The surface this nanobody covers is made of one face of a helix, a neighbouring stretch of strands, and the loops that lead out of them. Charged side chains lie across it, with small hydrophobic residues and exposed backbone nearby. It belongs to a bacterial VOC domain-containing protein.

Target sequence: MPLNRLVIYAGNVVETARFYEKHFGFKATSLPGDRIVELVAQDGGANIMLHQAAKGQRSGQSTVKLVFDVEDVEAFCRQCAENGLEFGAIHNADGYQFANAKDPCQNSISVSSRAFRKE

Starting nanobody: QVQLQESGGGLVQPGGSLRLSCAASGFPMIFFHMSWVRQAPGEGREWVSSISMLTGVTYYADSVKGRFTIARDNVKNTLYLLMDSLKSDDTAVYYCARVKVTSGNRRPDYWGQGTQVTVSS

Predicted structure:
Amino acid sequence: MPLNRLVIYAGNVVETARFYEKHFGFKATSLPGDRIVELVAQDGGANIMLHQAAKGQRSGQSTVKLVFDVEDVEAFCRQCAENGLEFGAIHNADGYQFANAKDPCQNSISVSSRAFRKE
Amino acid sequence: QVQLQESGGGLVQPGGSLRLSCAASGFPMIFFHMSWVRQAPGEGREWVSSISMLTGVTYYADSVKGRFTIARDNVKNTLYLLMDSLKSDDTAVYYCARVKVTSGNRRPDYWGQGTQVTVSS
Repeated sequence: MPLNRLVIYAGNVVETARFYEKHFGFKATSLPGDRIVELVAQDGGANIMLHQAAKGQRSGQSTVKLVFDVEDVEAFCRQCAENGLEFGAIHNADGYQFANAKDPCQNSISVSSRAFRKE
Repeated sequence: QVQLQESGGGLVQPGGSLRLSCAASGFPMIFFHMSWVRQAPGEGREWVSSISMLTGVTYYADSVKGRFTIARDNVKNTLYLLMDSLKSDDTAVYYCARVKVTSGNRRPDYWGQGTQVTVSS
């Protein structure tokens, strides 16, 4: 039973969809009458479902972080900066790097090379 | 019935500009990715540009980056291709295509009839 879908409650669904399409290679799709905009993963991993946030639902309250596996953190961060997404400082850990940012909903996101470190 | 109708092609001198339009009927474009694809005489089809109609995120083939601009108007249900700095190599029939996005598959499911673009002195 795979974990195949995440729901993000977004104050601005289209802006959030654009963010994940532009920077992380998802493809946004929707159907007439559907409340959900689906971000379809193109490189494996989970899909993201975007739902309009309820009135009064506060952003950035989750303790969950979305982590994207990238082989070259420095190159990925440079590419994102060219496209208007600035990551924080690149951190060096034991055998891998990572960097942090926020999405438009103030969710914490990270890119990490941990999946590619040598054993 | 899904239909895509291109217009705006013609004869233009090198360095000139054209604007192509693609009007859709039978479906709202906003639910899809849309593409421009071209076919030169005696050649296969070449992907030119795509756009997410929902988000406005755009994609370009390397051969047209900086010269072509894809644009959308969801109110008019219309896709555009603004072509600047045209070269003789841009001579082709230009097709509007609708793309249904699925995991791992981004092939067009509907095509228009095409509009001829000819770049020559």

Every structure and binding change described here is a computational prediction, not an observation. Residues are numbered sequentially along each chain, without an antibody numbering scheme.

At the start, the binder's H33, S52 and T55 hydrogen-bond to E21 on the target helix. CDR1 also lies against the target's S30 to P32 loop, while CDR3 reaches target K27, V40 and Q42. Each step mutates the best design so far, the incumbent, and is judged against it.

Step 1 combines F31->Y and S52->N. The phenylalanine rests on target S30, L31 and P32, and the serine hydrogen-bonds to target E21. The pair is predicted to be deleterious. The variant has no reliable placement on the target, so its contacts are unknown, and this step alone cannot divide the loss between the mutations.

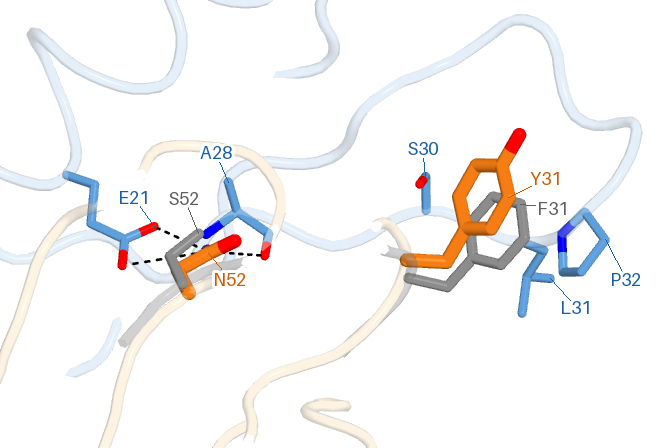
F31->Y and S52->N near target E21, S30, L31 and P32, with old side chains gray, new ones orange and target residues blue. In every panel, a dashed line is a polar contact in that particular model; some don't hold up in repeat predictions, and the text doesn't count them.

Step 2 pairs S52->N with S103->R, replacing both the hydroxyl that bonds to target E21 and a CDR3 serine that grazes target V40 and A41. By the model, this variant is less likely to bind. Its pose is again uncertain, and suspicion falls on the asparagine it shares with step 1.

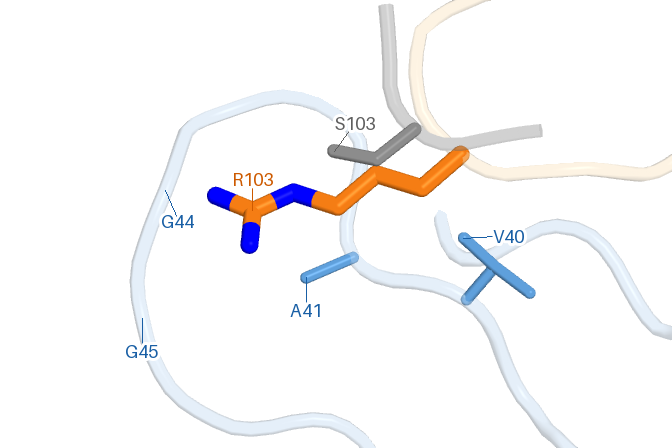
S103->R beside target V40 and A41, with the variant laid onto the incumbent's pose.

Step 3 puts aromatic rings into CDR2 with T55->Y and G56->F. The threonine sits against target A17, R18 and E21, hydrogen-bonding to E21 and, through its backbone, to R18; the glycine only brushes R18. The result is a large predicted loss. No trustworthy complex emerges, plausibly because a turn lying so close to the helix has no room for the rings.

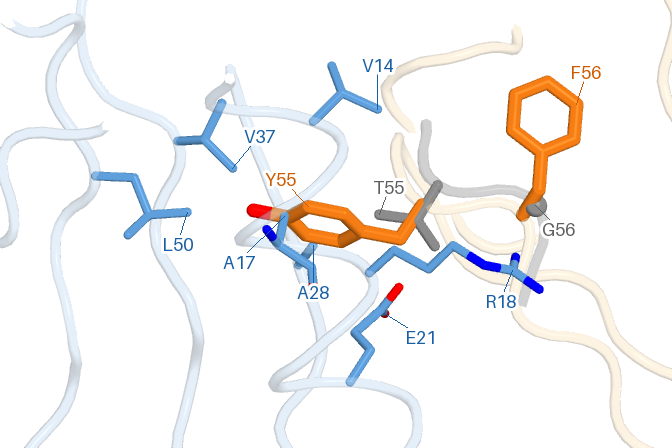
T55->Y and G56->F overlaid on the incumbent's pose, near target A17, R18 and E21.

In step 4, Y59->W replaces a CDR2 tyrosine that hydrogen-bonds to target K27. The mutation is predicted to be neutral, and the incumbent stays. Tryptophan lies against the lysine instead of bonding to it, which suggests that the hydrogen bond is worth little or that packing makes up for it.

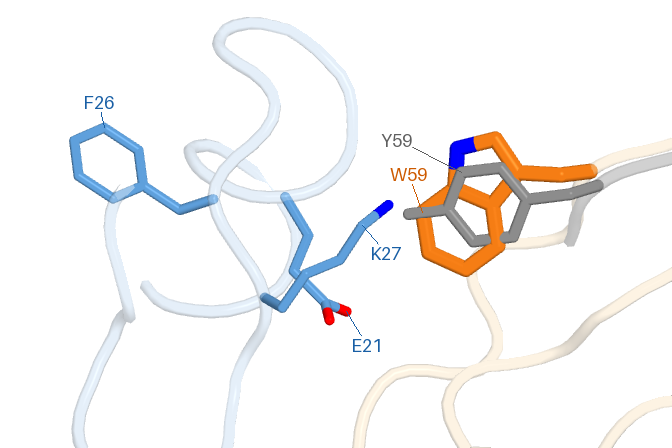
Y59->W with target E21, F26 and K27.

Step 5 makes G56->D alone, at the glycine that lightly touches target R18. This is predicted to destabilize the complex greatly, and no dependable pose remains. An aspartate near an arginine might seem to offer a salt bridge, but glycine takes up little space and permits unusual backbone angles. A need for either property would also fit step 3.

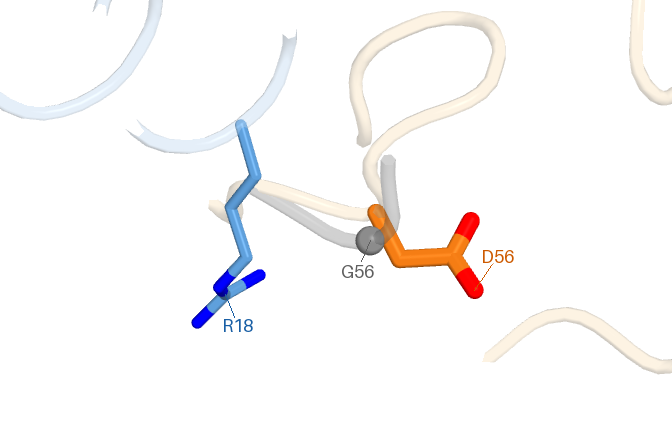
G56->D beside target R18, superimposed on the incumbent's pose.

Step 6 takes S52->N by itself, changing the serine bonded to target E21. The variant is expected to be a weaker binder, and its placement is unresolved. Asparagine is thus enough to give a loss like those of steps 1 and 2. Its amide can donate hydrogen bonds, but probably reaches too far for a site that suits a short hydroxyl.

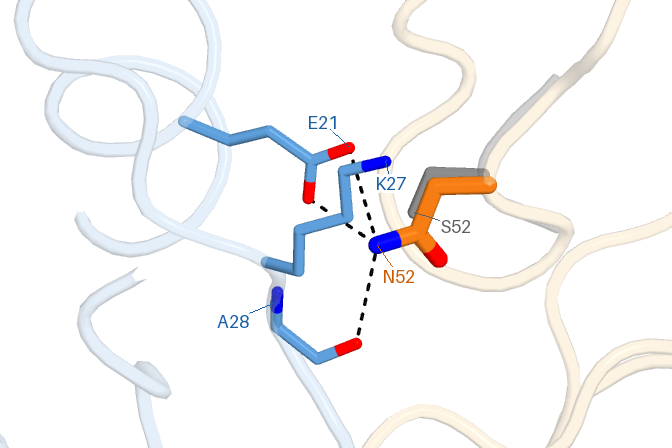
S52->N with target E21, K27 and A28.

Step 7 introduces S52->H and Y59->D, at residues that hydrogen-bond to target E21 and K27 respectively. A large predicted loss follows, with no credible pose. The imidazole may crowd the serine's site, and the aspartate may bring unwelcome negative charge toward target E21, but their effects cannot be separated.

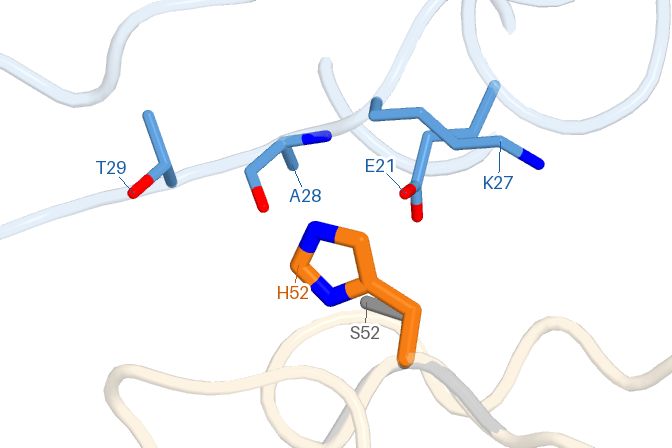
S52->H laid onto the incumbent's pose, near target E21, K27 and A28.

Step 8 makes F31->H, exchanging the ring that lies on target S30, L31 and P32. The mutation is predicted to be beneficial, and this variant becomes the incumbent. Histidine keeps that packing, adds a hydrogen bond to target S30, and bonds through its backbone to target T29. A polar ring seems to suit a loop that offers both nonpolar surface and hydrogen-bonding partners.

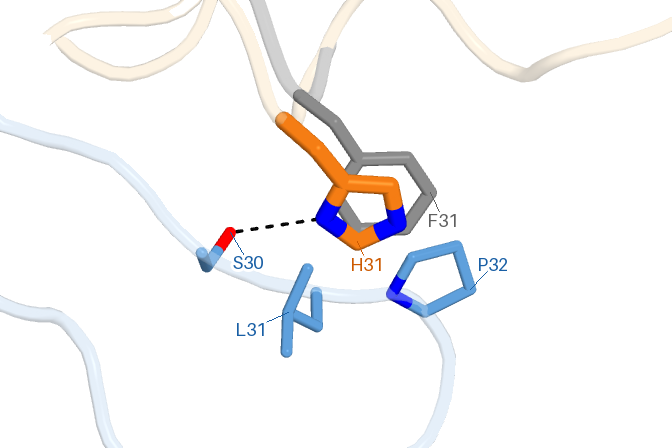
F31->H against target S30, L31 and P32.

Step 9 brings L54->G and T55->N. In the incumbent, the leucine contacts target V37, while the threonine lies on the helix and bonds to target R18 and E21. The model finds this variant far less likely to bind and cannot settle on a pose. Glycine removes a hydrophobic side chain and asparagine changes the shape of a polar one; either could loosen CDR2.

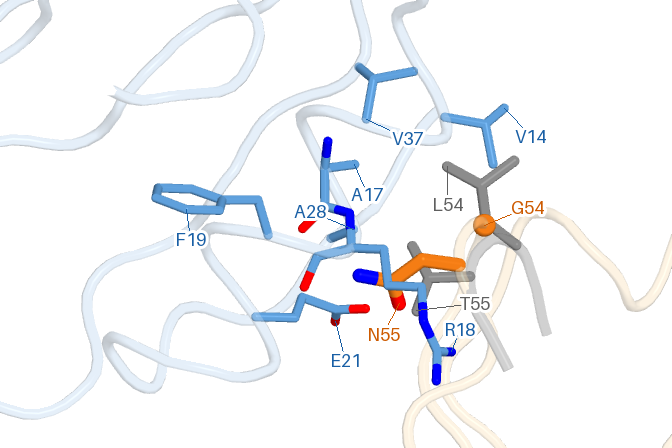
L54->G and T55->N on the incumbent's pose, with target V14, R18, E21 and V37.

Step 10 alters CDR1 with H31->G and H33->Y. Binder H31 covers and bonds to the target's S30 loop, and H33 bonds to target E21 while leaning on K27. Together they are predicted to destabilize the complex. Glycine makes backbone bonds to target T29 and S30 but loses the ring's packing. Tyrosine still engages target E21 and K27 and adds a bond to the A28 backbone. Elsewhere, binder P28 meets target P32 and binder Y59 bonds to target E21, but S52 loses its bond and T55 and V57 lose some helix contact. The missing ring, a displaced CDR2, or both may outweigh the additions.

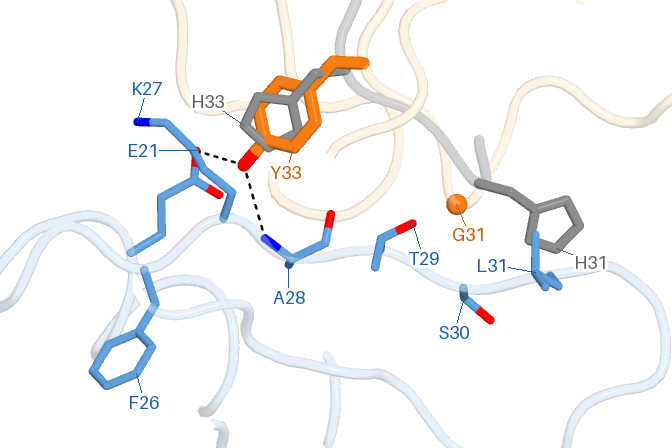
H31->G and H33->Y with target E21, K27, A28, T29 and S30.

In step 11, H31->P replaces the same loop-covering histidine, and G104->N replaces a glycine that skims target A41. The pair is predicted to be strongly deleterious, leaving no reliable pose. Proline has neither an imidazole nor a backbone NH and restricts the chain, so it could disrupt CDR1, though the asparagine may contribute.

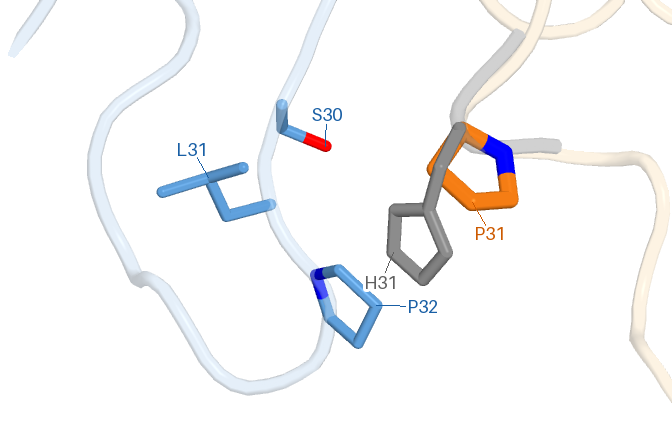
H31->P beside target S30, L31 and P32.

Step 12 makes L54->W and T55->Y, enlarging the residues that meet target V37 and the helix around R18. The variant is expected to be a much weaker binder. Its contacts cannot be assigned, but crowding against the helix is a reasonable inference, as in step 3, which also carries Y55.

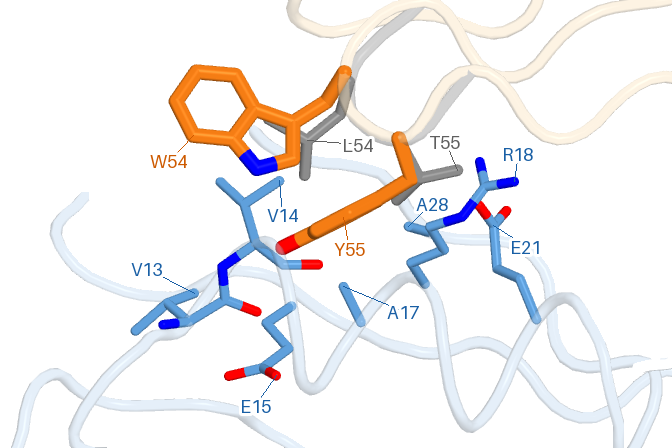
L54->W and T55->Y superimposed on the incumbent's pose, near target V14, A17, R18 and E21.

Step 13 couples T55->R, at the threonine bonded to target R18 and E21, with N105->S, at a CDR3 residue without lasting target contact. The predicted loss is large, and the pose is undetermined. Arginine is the likelier cause: although it could in principle pair with target E21, it brings bulk and positive charge next to R18.

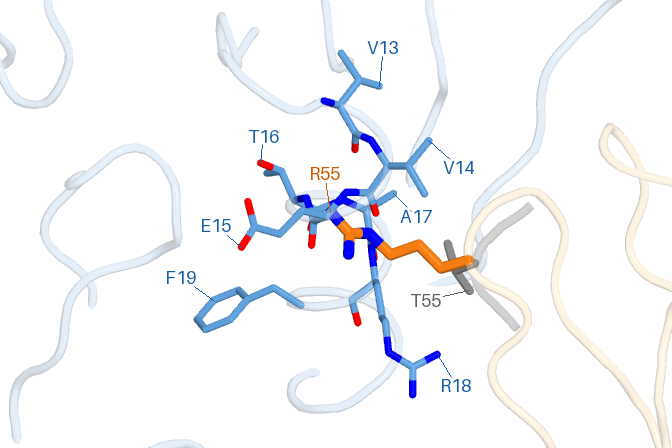
T55->R overlaid on the incumbent's pose, with target V14, A17 and R18.

Step 14 combines F32->Y and R106->N. The binder's F32 makes no persistent contact with the target, and in the incumbent R106 lies close to target K27, another positive charge. The result is a large predicted gain, and both mutations join H31 in the new incumbent. N106 hydrogen-bonds to target Q42, and the backbone of binder T102 now does so too. Relief of charge repulsion may let CDR3 settle against the glutamine. Y32 still has no steady contact, but an indirect contribution cannot be excluded because neither mutation is tested alone.

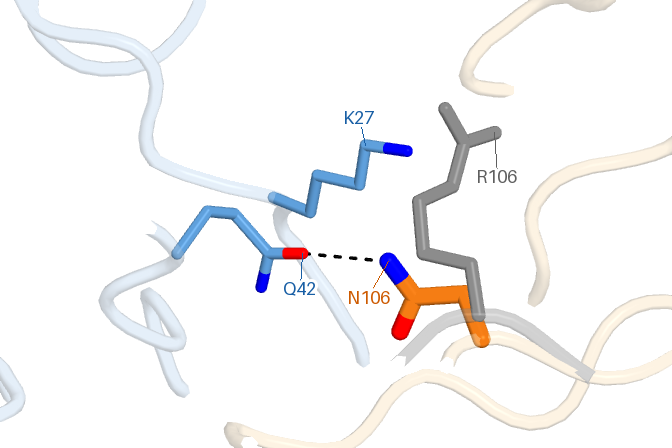
R106->N with target K27 and Q42.

Step 15 makes S52->E, at the hydroxyl partner of target E21. By the model, the variant is much less likely to bind. No convincing pose is found, probably because a hydrogen-bond donor has given way to a longer side chain with the same charge as its partner.

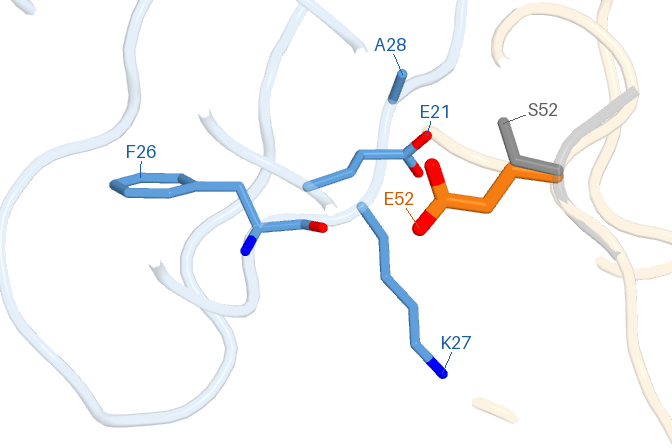
S52->E laid onto the incumbent's pose, near target E21, F26 and K27.

Step 16 puts the opposite charge at that serine with S52->R, together with V57->T, at a valine resting on target R18, E21 and K22. These mutations are predicted to destabilize the complex severely, and the placement is uncertain. Threonine keeps the valine's shape but adds polarity, which may carry a cost. Still, every replacement of S52 so far is larger than serine, suggesting that fit matters there whatever the charge.

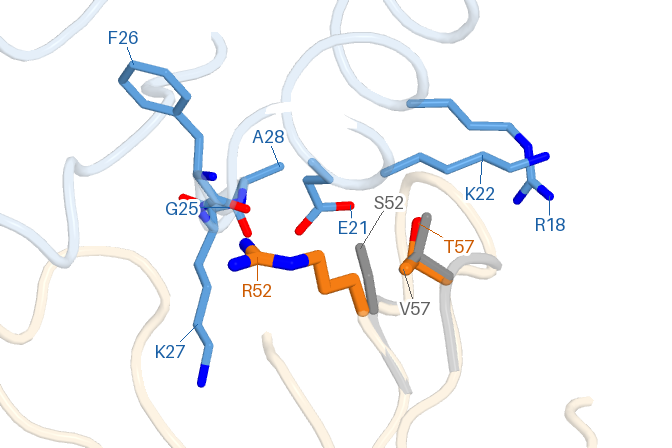
S52->R and V57->T on the incumbent's pose, with target R18, E21, K22 and K27.

Step 17 introduces H31->L and Y59->F. The histidine bonds to target T29 and S30 and covers S30 to P32, while the tyrosine now only grazes target E21 and F26. A much weaker binder is expected. Leucine preserves the loop packing but none of the hydrogen bonds, F59 has no stable contact, and binder T55 loses its packing on target E21. Read with step 8, this suggests that hydrophobic contact alone serves position 31 less well, although the lost tyrosine hydroxyl may also matter.

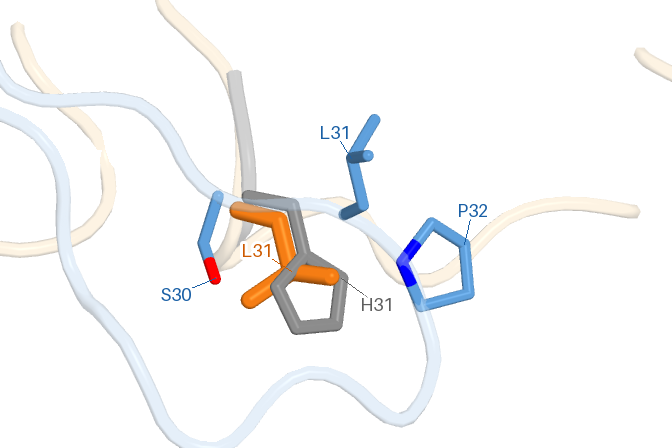
H31->L against target S30, L31 and P32.

Step 18 makes P28->T and V57->G. The proline is in faint contact with target P32, and the valine lies across target R18, E21 and K22. The combination gives a large predicted loss, without a well-defined pose. Glycine cannot cover the aliphatic stems of those charged residues, a plausible cause, but removing the proline could also loosen CDR1.

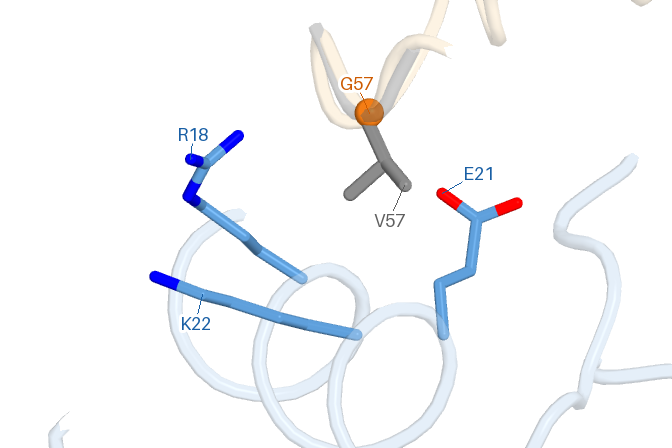
V57->G superimposed on the incumbent's pose, beside target R18, E21 and K22.

Step 19 makes L54->I and V101->I, where the leucine touches target V14 and V37 and the valine touches target K27 and V40. The pair is predicted to be neutral and is not carried forward. I54 keeps target V37 and trades V14 for A28 and T29, while I101 adds T29. Binder Y59 gains a bond to target E21 as T55 loses packing there. These sites appear to tolerate similar aliphatic side chains, unless opposing effects cancel.

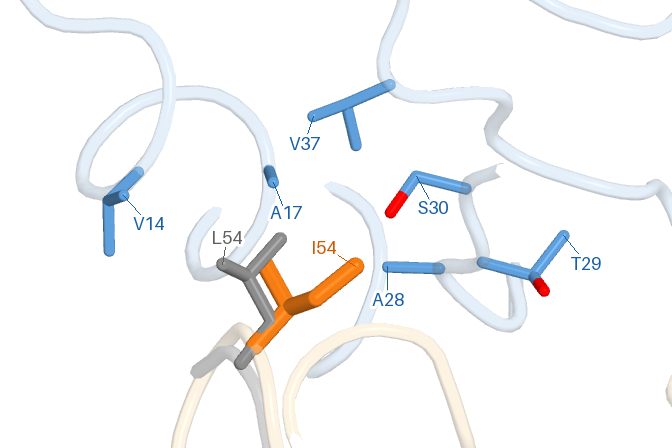
L54->I with target V14, A28, T29 and V37.

The best design overall is that of step 14, which carries F31->H, F32->Y and R106->N. It has a confidently modelled interface and is expected to be a much stronger binder than the start.

Final nanobody: QVQLQESGGGLVQPGGSLRLSCAASGFPMIHYHMSWVRQAPGEGREWVSSISMLTGVTYYADSVKGRFTIARDNVKNTLYLLMDSLKSDDTAVYYCARVKVTSGNNRPDYWGQGTQVTVSS

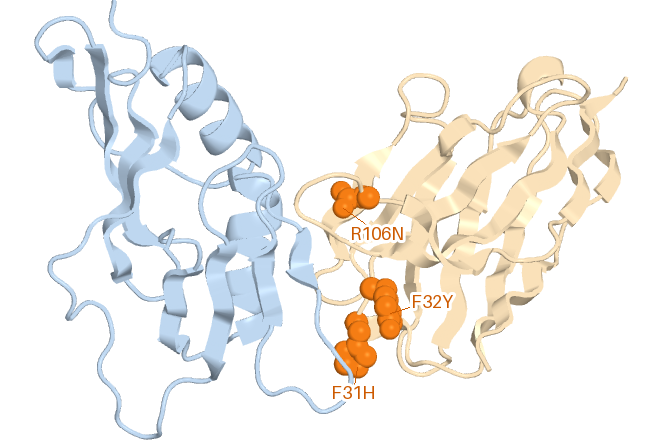
The whole final complex, with the target pale blue, the binder pale orange and the side chains that differ from the start as orange spheres.

The predictions favor a binder that surrounds target E21 with hydrogen-bond donors: histidine at binder position 33, serine at 52 and threonine at 55. Around them, they favor glycine at 56 and aliphatic side chains at 54, 57 and 101, covering the target's valines and the stems of its charged residues. At binder position 31, histidine fares best of the residues tried, probably because it both packs on the target loop and hydrogen-bonds to it. At 106, a neutral amide that reaches target Q42 is favored, at least alongside tyrosine at 32, while position 59 accepts tyrosine or tryptophan.

The same predictions argue against enlarging S52 or G56, placing bulky residues at 55, and stripping the side chains from 31, 54 or 57, though much of that evidence comes from paired mutations. They also suggest keeping negative charge away from target E21 and positive charge away from target K27.